Designing a nanobody against ribosomal protein uS9

The surface this nanobody covers is a helical patch with exposed valine and leucine side chains, an adjoining loop, and a C-terminal stretch of basic and aromatic residues. It belongs to small ribosomal subunit protein uS9 from Borreliella afzelii. All structures and binding outcomes here are computed, not measured in the lab.

Target sequence: MKKSNFSNVNLSMGTGRRKSSVARVYIREGSGNIKVNNRDFDSYIQLENLRTMALSPLVLTNTLGKYDLYINVYGGGISGQSGAIRHGISRALFELDESNKMILRSNGFLTRDSRKVERKKFGQKKARKSFQFSKR

Starting nanobody: QLQLVESGGGLVQAGGSLRLSCTASGSYLAMGWFRQGPGKEREFVASISYVGGTTYYADSVKGRFTISRDNAKNTLYLQMNSLKSEDTAVYYCAAEGLSRGLRLYIHWGKGTRVTVSS

Backbone model:
């Protein structure tokens, strides 16, 4: 009986995979804190394109900042781990609220090996200039 | 529908301070402020990334302006200190979003006017 332990209740969870990487994602009530292997998300994933890839399901569902995410990830390199995190977040968001299904499926986020959509979108050089225009 | 609602603009004396706010209804990868002075092109002022809170400032405002974000309120702030007449402009909240198909885009607010009198 856990009558006094409400602080660690998982609202949903999802497992994501990419190549040899595996991510286990837990969604909890909170204010948008994201931990990966007990480190802040920004300390764990430092490349902007990989951050965008990993967080894209939260942005597209308008849920970024609404929940705390706790993520354990292992295997592979940081690129594969970022893909596994995206996949795991997407599965957790689907479990959390099935109304997310359409937008998650239309972007291929519910399958482990999406069609490299992120390579083309994130390789679009003009799109990344928007908040870095002070240097251009 | 997604909205960016600015507030906090107004008239202030040179050397004074003003705080701009921008409340967002959606999720964004980064937010920032741009401004457009009379007869000038819109120019970057400051930005903050959602992840890591990394801040960037135009050289003309470094040390005087501070950008910050309150995640709980989904609100972006710009604290403007030591204001100068050249800071007079319409200030626009801007947010970097992601559309379907994973395309980056900029969503713009309507702007709030700041006038610095000498």
């Amino acid at each position: 009986m856990k009558k006094s332990n409400f602080s660690n209740v998982n609202l949903s969870m999802g497992t994501g995979r990419r190549k040899s990487s595996v991510a286990r994602v837990y969604i909890r009530e909170g204010s948008g804190n994201i931990k990966v292997n007990n480190r802040d998300f920004d300390s764990y994933i430092q490349l902007e394109n990989l951050r965008t890839m990993a967080l894209s399901p939260l942005v597209l569902t308008n849920t970024l900042g609404k929940y705390d995410l706790y993520i354990n990830v292992y295997g592979g390199g940081i690129s594969g781990q970022s893909g596994a995190i995206r996949h795991g977040i997407s599965r957790a968001l689907f479990e959390l609220d099935e109304s997310n299904k359409m937008i998650l499926r239309s972007n291929g986020f519910l399958t482990r090996d999406s069609r490299k959509v992120e390579r083309k979108k994130f390789g679009q050089k003009k799109a990344r200039k928007s908040f870095q225009f002070s240097k251009r | 529908q997604l909205q960016l609602v600015e507030s906090g603009g107004g008239l202030v004396q040179a050397g004074g301070s003003l705080r701009l706010s921008c409340t967002a209804s959606g999720s964004y990868l980064a937010m920032g402020w741009f401004r457009q002075g009379p007869g000038k092109e819109r120019e970057f002022v400051a930005s903050i990334s959602y992840v890591g809170g990394t801040t960037y400032y135009a050289d003309s405002v470094k040390g005087r302006f501070t950008i910050s974000r309150d995640n709980a309120k989904n609100t972006l702030y710009l604290q403007m200190n030591s204001l100068k007449s050249e800071d007079t402009a319409v200030y626009y909240c801007a947010a970097e979003g992601l559309s379907r198909g994973l395309r980056l885009y900029i969503h713009w607010g309507k702007g709030t006017r700041v006038t610095v009198s000498s």

Numbering runs sequentially along each chain, not by an antibody scheme. Each step modifies the parent sequence, meaning the best design so far.

1. A30R+R103S+Y105E. In the binder, Ala30 and Tyr105 have no steady contacts, while Arg103 sits near the target's Lys121. Applied to this binder, the combination is predicted to be beneficial for binding and becomes the parent sequence. Arg30 forms a salt bridge with target Glu48 and rests on Phe133, while Ser103 and Glu105 make no lasting contact. Adding an attraction and removing a repulsion probably both help, though their effects cannot be separated.

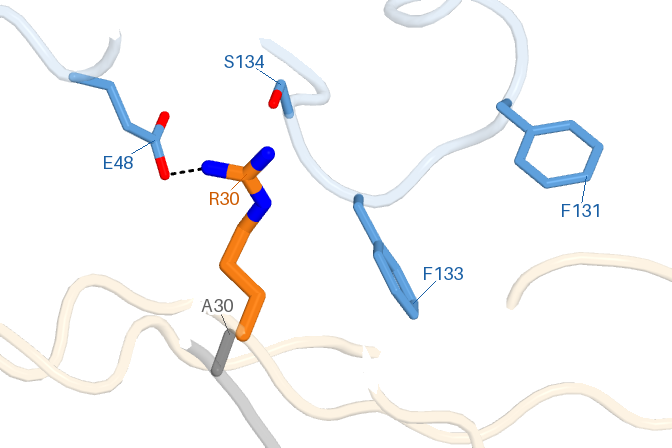
A30R, with the old side chain in gray, the new one in orange, and target Glu48, Phe131 and Phe133 in blue. These views use one predicted model apiece and draw its polar contacts as dashes; some don't hold up in repeat predictions, and the text doesn't count them.

2. Y28M+A94F+L104Q. Binder Tyr28 grazes target Leu64, Ala94 lies against Phe133, and Leu104 against Arg128. Relative to the parent sequence, these changes greatly weaken the predicted association and are dropped. The variant cannot be placed reliably on the target, so no contacts explain the result. Losing leucine's nonpolar packing along Arg128 is one possibility.

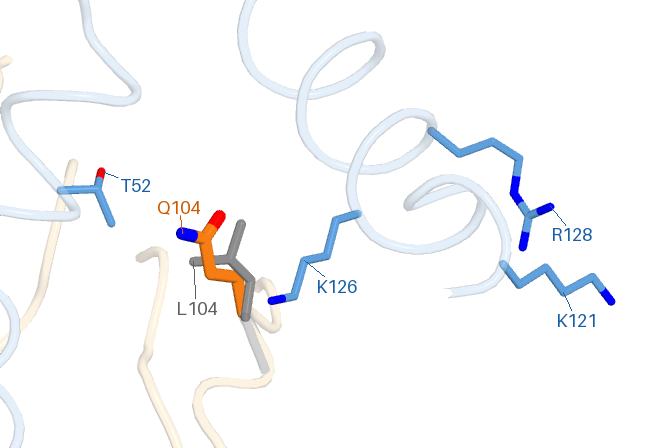
L104Q, shown with target Thr52, Lys121, Lys126 and Arg128.

3. S49R+T54S+R100P. Binder Ser49 and Arg100 just reach target Glu48 and Asn107, respectively, and Thr54 has no steady partner. What this set does, basically, is leave predicted binding as it was, so the parent sequence stays. Arg49 pairs with target Asp42 and Glu48, Ser54 brushes Asp42, and the Pro100 backbone hydrogen-bonds to Asn107. Those gains may be offset because Arg49 approaches the target's positive Arg51 and the binder shifts, losing packing on Phe133.

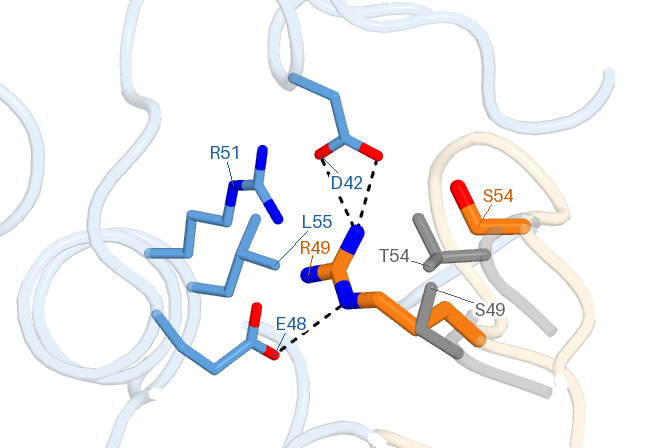
S49R and T54S, shown with target Asp42, Glu48 and Arg51.

4. R30A+T54S+R100S. Binder Arg30 holds target Glu48 and Phe133, Thr54 is unengaged, and Arg100 skims Asn107. The modelled interaction between the target and this variant suffers, and the changes are discarded. In a shifted pose, Ala30 meets target Phe131, Ser54 remains free, and Ser100 makes only glancing contacts. The lost salt bridge is a plausible cause, which a new hydrogen bond from binder Ser49 to Glu48 may not make up for.

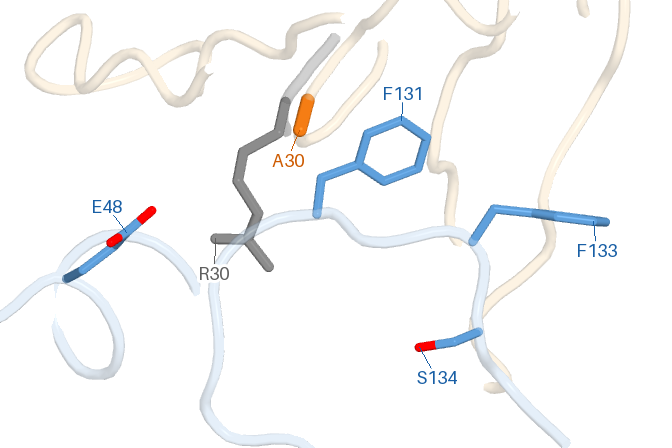
R30A, shown with target Glu48, Phe131 and Phe133.

5. V51W+Y56D+L104Y+I106Y. Binder Val51 sits against target Phe41, Asp42 and Arg51, while Tyr56, Leu104 and Ile106 touch Lys135, Arg128 and Phe131, respectively. Applied to this binder, the set is predicted to be neutral and is not kept. Trp51 adds target Leu55, Asp56 meets Lys126, Tyr104 extends to Val117, Glu118 and Lys120, and Tyr106 hydrogen-bonds to the Arg128 backbone. However, the binder moves and its Arg30 leaves Glu48 and Phe133, so the larger rings seem to trade existing contacts for new ones.

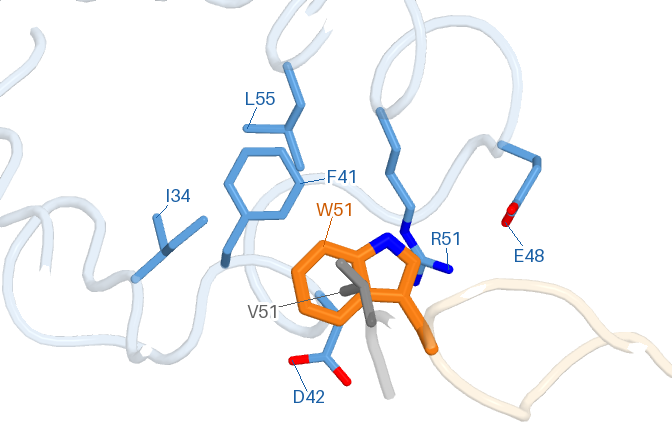
V51W, shown with target Phe41, Asp42, Arg51 and Leu55.

6. V51Y+G52N. Binder Val51 rests on target Phe41, Asp42 and Arg51, with Gly52 just reaching Asp42. Relative to the parent sequence, the pair sharply weakens the computed association and is rejected. No dependable pose emerges. Since tryptophan is accommodated at position 51 in step 5, size alone is a poor explanation, and the loop may instead need glycine's backbone freedom at 52.

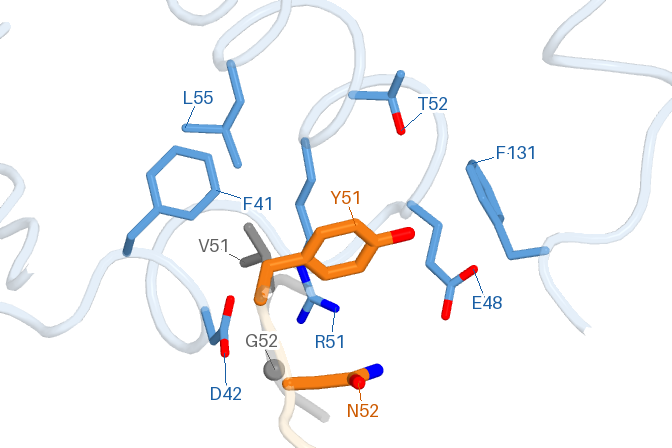
V51Y and G52N, shown with target Phe41, Asp42, Arg51 and Leu55.

7. S27H+G32I+Y50I+G52Q. Binder Ser27 nestles against target Val59 and hydrogen-bonds with Asn62 and the Leu64 backbone. Tyr50 leans on Leu64, while Gly32 and Gly52 graze Phe133 and Asp42. What these changes do is reduce predicted binding severely, so none is kept. The pose is too uncertain to interpret. Histidine might disrupt serine's close-fitting hydrogen bonds, or either glycine site might lack room for a side chain.

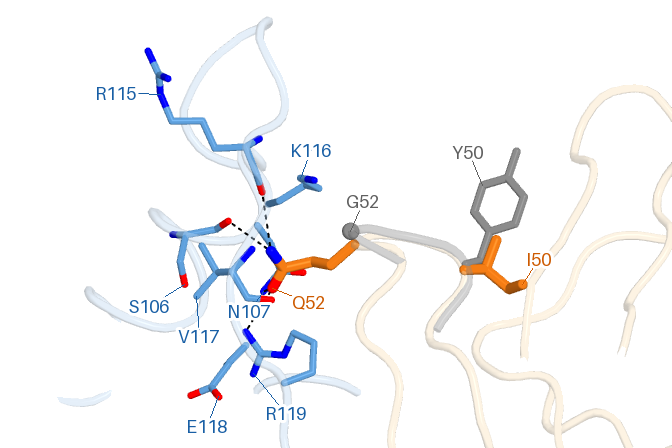
G52Q and Y50I, with the old binder laid onto the new pose, shown with target Asn107, Arg115, Val117 and Arg119.

8. R30A+Y50W+L102G. Binder Arg30 engages target Glu48 and Phe133, Tyr50 touches Leu64, and Leu102 lies among Leu60, Phe109 and Val117. The predicted interaction with this variant is essentially unaffected, and the parent sequence stands. As the pose shifts, Ala30 finds target Phe131, Trp50 covers Leu64 and Gly65, and the Gly102 backbone bonds to Asn107. These contacts may compensate for the missing salt bridge and leucine packing.

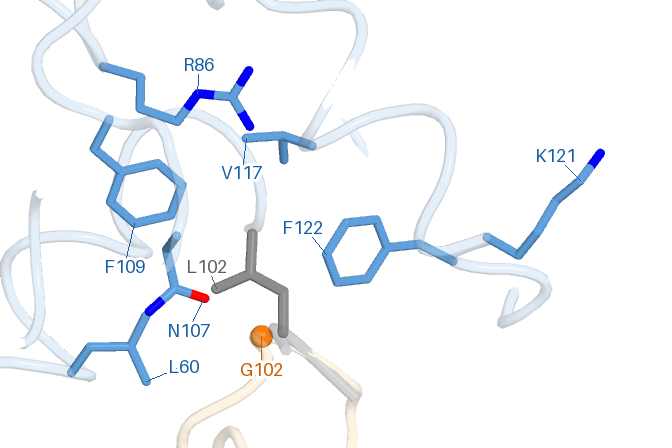
L102G, shown with target Leu60, Asn107, Phe109 and Val117.

9. S49K+Y50W. Binder Ser49 lightly touches target Glu48, and Tyr50 rests on Leu64. Applied to this binder, the pair is predicted to be beneficial and is carried forward. Lys49 forms salt bridges with target Asp42 and Glu48 despite nearby Arg51, while Trp50 stays on Leu64, now joined by binder Val51. Charge pairing and a broader ring may work together, since neither a positive residue at 49 (step 3) nor Trp50 (step 8) brings a gain in other company.

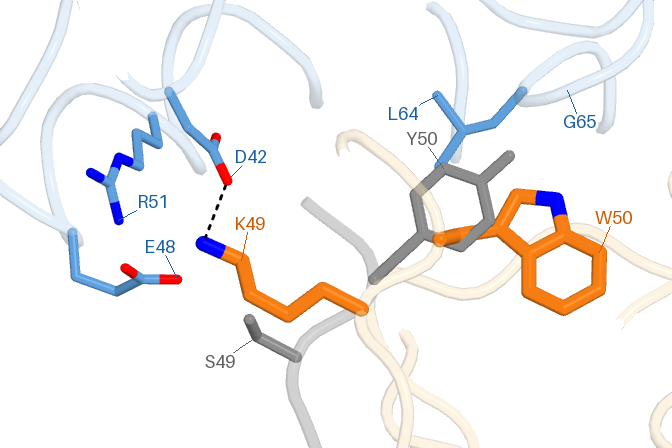
S49K and Y50W, shown with target Asp42, Glu48, Arg51 and Leu64.

10. V51I+S99N+R100P+I106T. Binder Val51 now contacts target Ile34, Phe41, Leu55 and Leu64. Ser99 brushes Leu60, Arg100 lies on Ile103, and Ile106 has no steady partner. Relative to the parent sequence, the set does not appreciably alter the predicted association and is left behind. Ile51 fits against target Phe41, Asp42, Arg51 and Leu55, Asn99 and Pro100 inherit the old contacts, and Thr106 skims Phe131 and Gln132. Added packing elsewhere may be cancelled by the loss of salt bridges from binder Arg30 to Glu48 and Lys49 to Asp42.

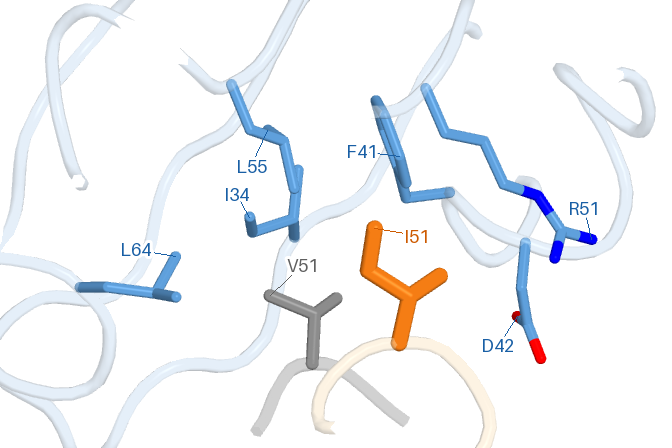
V51I, shown with target Ile34, Phe41, Leu55 and Leu64.

11. K49R+R100L. Binder Lys49 bridges target Asp42 and Glu48, and Arg100 touches Ile103. What this pair does, basically, is leave computed binding where it was, so it is not adopted. Although the pose moves, Arg49 keeps those salt bridges and Leu100 still meets Ile103. This suggests that either positive side chain serves at 49 and that charge is dispensable at 100.

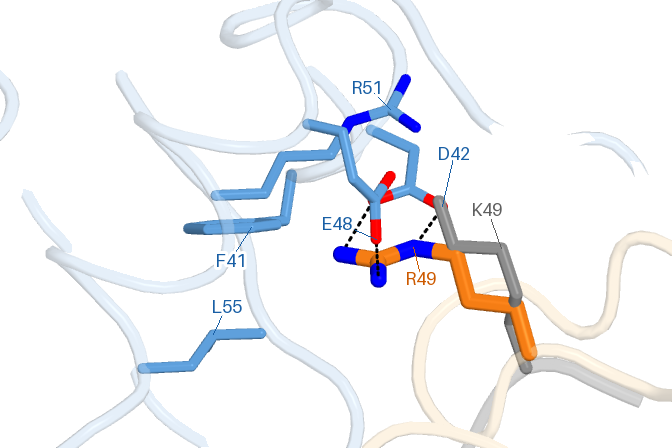
K49R, shown with target Asp42, Glu48 and Arg51.

12. W50F+V51I+T54R+R100I. Binder Trp50 covers target Leu64, Val51 occupies the patch around Phe41 and Leu55, Thr54 is free, and Arg100 meets Ile103. The predicted interaction with this variant suffers, so the parent sequence remains. Phe50, Ile51 and Ile100 hold roughly the same sites, and Arg54 finds no partner. Binder Arg30 loses its bridge to Glu48, Lys49 its bridge to Asp42, and Ser27 its hydrogen bond to Thr63. The same bridges vanish without penalty in step 10, so the smaller ring, extra positive charge or lost hydrogen bond may contribute.

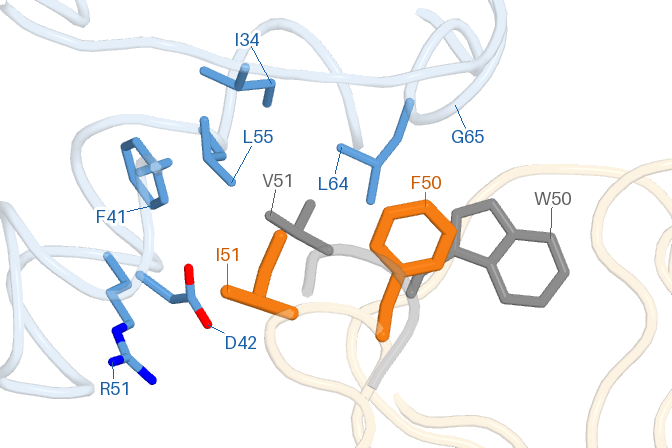
V51I and W50F, shown with target Phe41, Leu55, Leu64 and Gly65.

13. M31R+S47L+A94F. Binder Met31 and Ser47 graze target Phe133, while Ala94 sits against it. Applied to this binder, the changes are predicted to be neutral and are not retained. Arg31 has no steady contact, Leu47 meets target Phe131, and Phe94 touches Phe131 and Phe133. Extra nonpolar bulk here apparently adds little. The result also makes A94F less likely to be the sole cause of the drop in step 2.

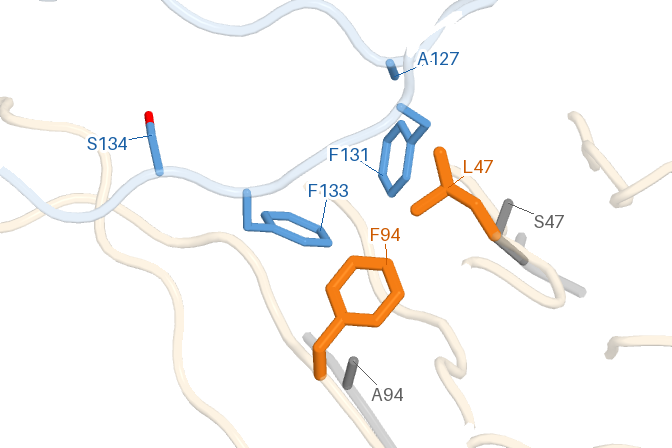
A94F and S47L, shown with target Phe131 and Phe133.

14. V51I+G97T+S99N+R100P. Binder Val51 lies among target Ile34, Phe41, Leu55 and Leu64, Gly97 has no steady contact, Ser99 skims Leu60, and Arg100 rests on Ile103. Relative to the parent sequence, this set strengthens the predicted association and is kept. Ile51 contacts target Phe41, Asp42, Arg51 and Leu55, Thr97 brushes Val59, and Asn99 and Pro100 touch only lightly. Binder Gly101 gains a backbone hydrogen bond to Asn107, and Arg30 keeps Glu48, though Lys49 loses Asp42. The difference from step 10 lies in adding Thr97, retaining Ile106, or both. Threonine may stiffen the loop in a useful shape.

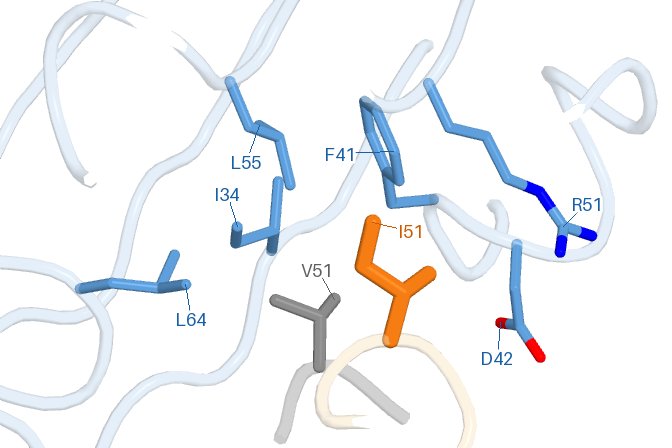
V51I, shown with target Phe41, Asp42, Arg51 and Leu55.

The best design combines steps 1, 9 and 14. It is predicted to bind far better than the starting nanobody, with moderate confidence in the modelled interface.

Final sequence: QLQLVESGGGLVQAGGSLRLSCTASGSYLRMGWFRQGPGKEREFVASIKWIGGTTYYADSVKGRFTISRDNAKNTLYLQMNSLKSEDTAVYYCAAETLNPGLSLEIHWGKGTRVTVSS

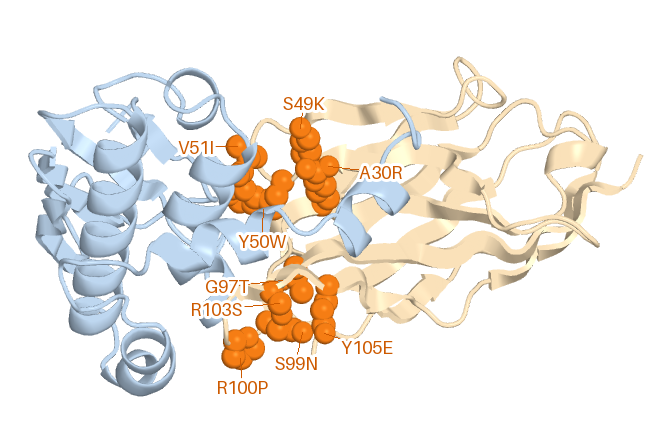
The whole final complex, with the target pale blue, the binder pale orange, and side chains that differ from the start as orange spheres.

Against this target, the predictions favor positive side chains at binder positions 30 and 49, facing target Glu48. They also favor nonpolar packing, with a broad ring at 50 over Leu64 and Gly65 and a branched side chain at 51 against Phe41 and Leu55. The binder's small, polar Ser27 hydrogen-bonds to the target loop from Asn62 to Leu64, and its Gly101 backbone bonds to Asn107. Further packing comes from binder Leu29 and Leu98 on target Val59, Leu102 on Leu60 and Phe109, Leu104 on Arg128, and Phe34 on Phe131.

The cautions are tentative because the changes come in groups. The predictions lean against replacing binder Gly52, enlarging Ser27 or Gly32, putting glutamine at 104, or leaving a positive charge at 103 beside target Lys121. Added bulk brings no predicted gain when it comes at the cost of existing salt bridges.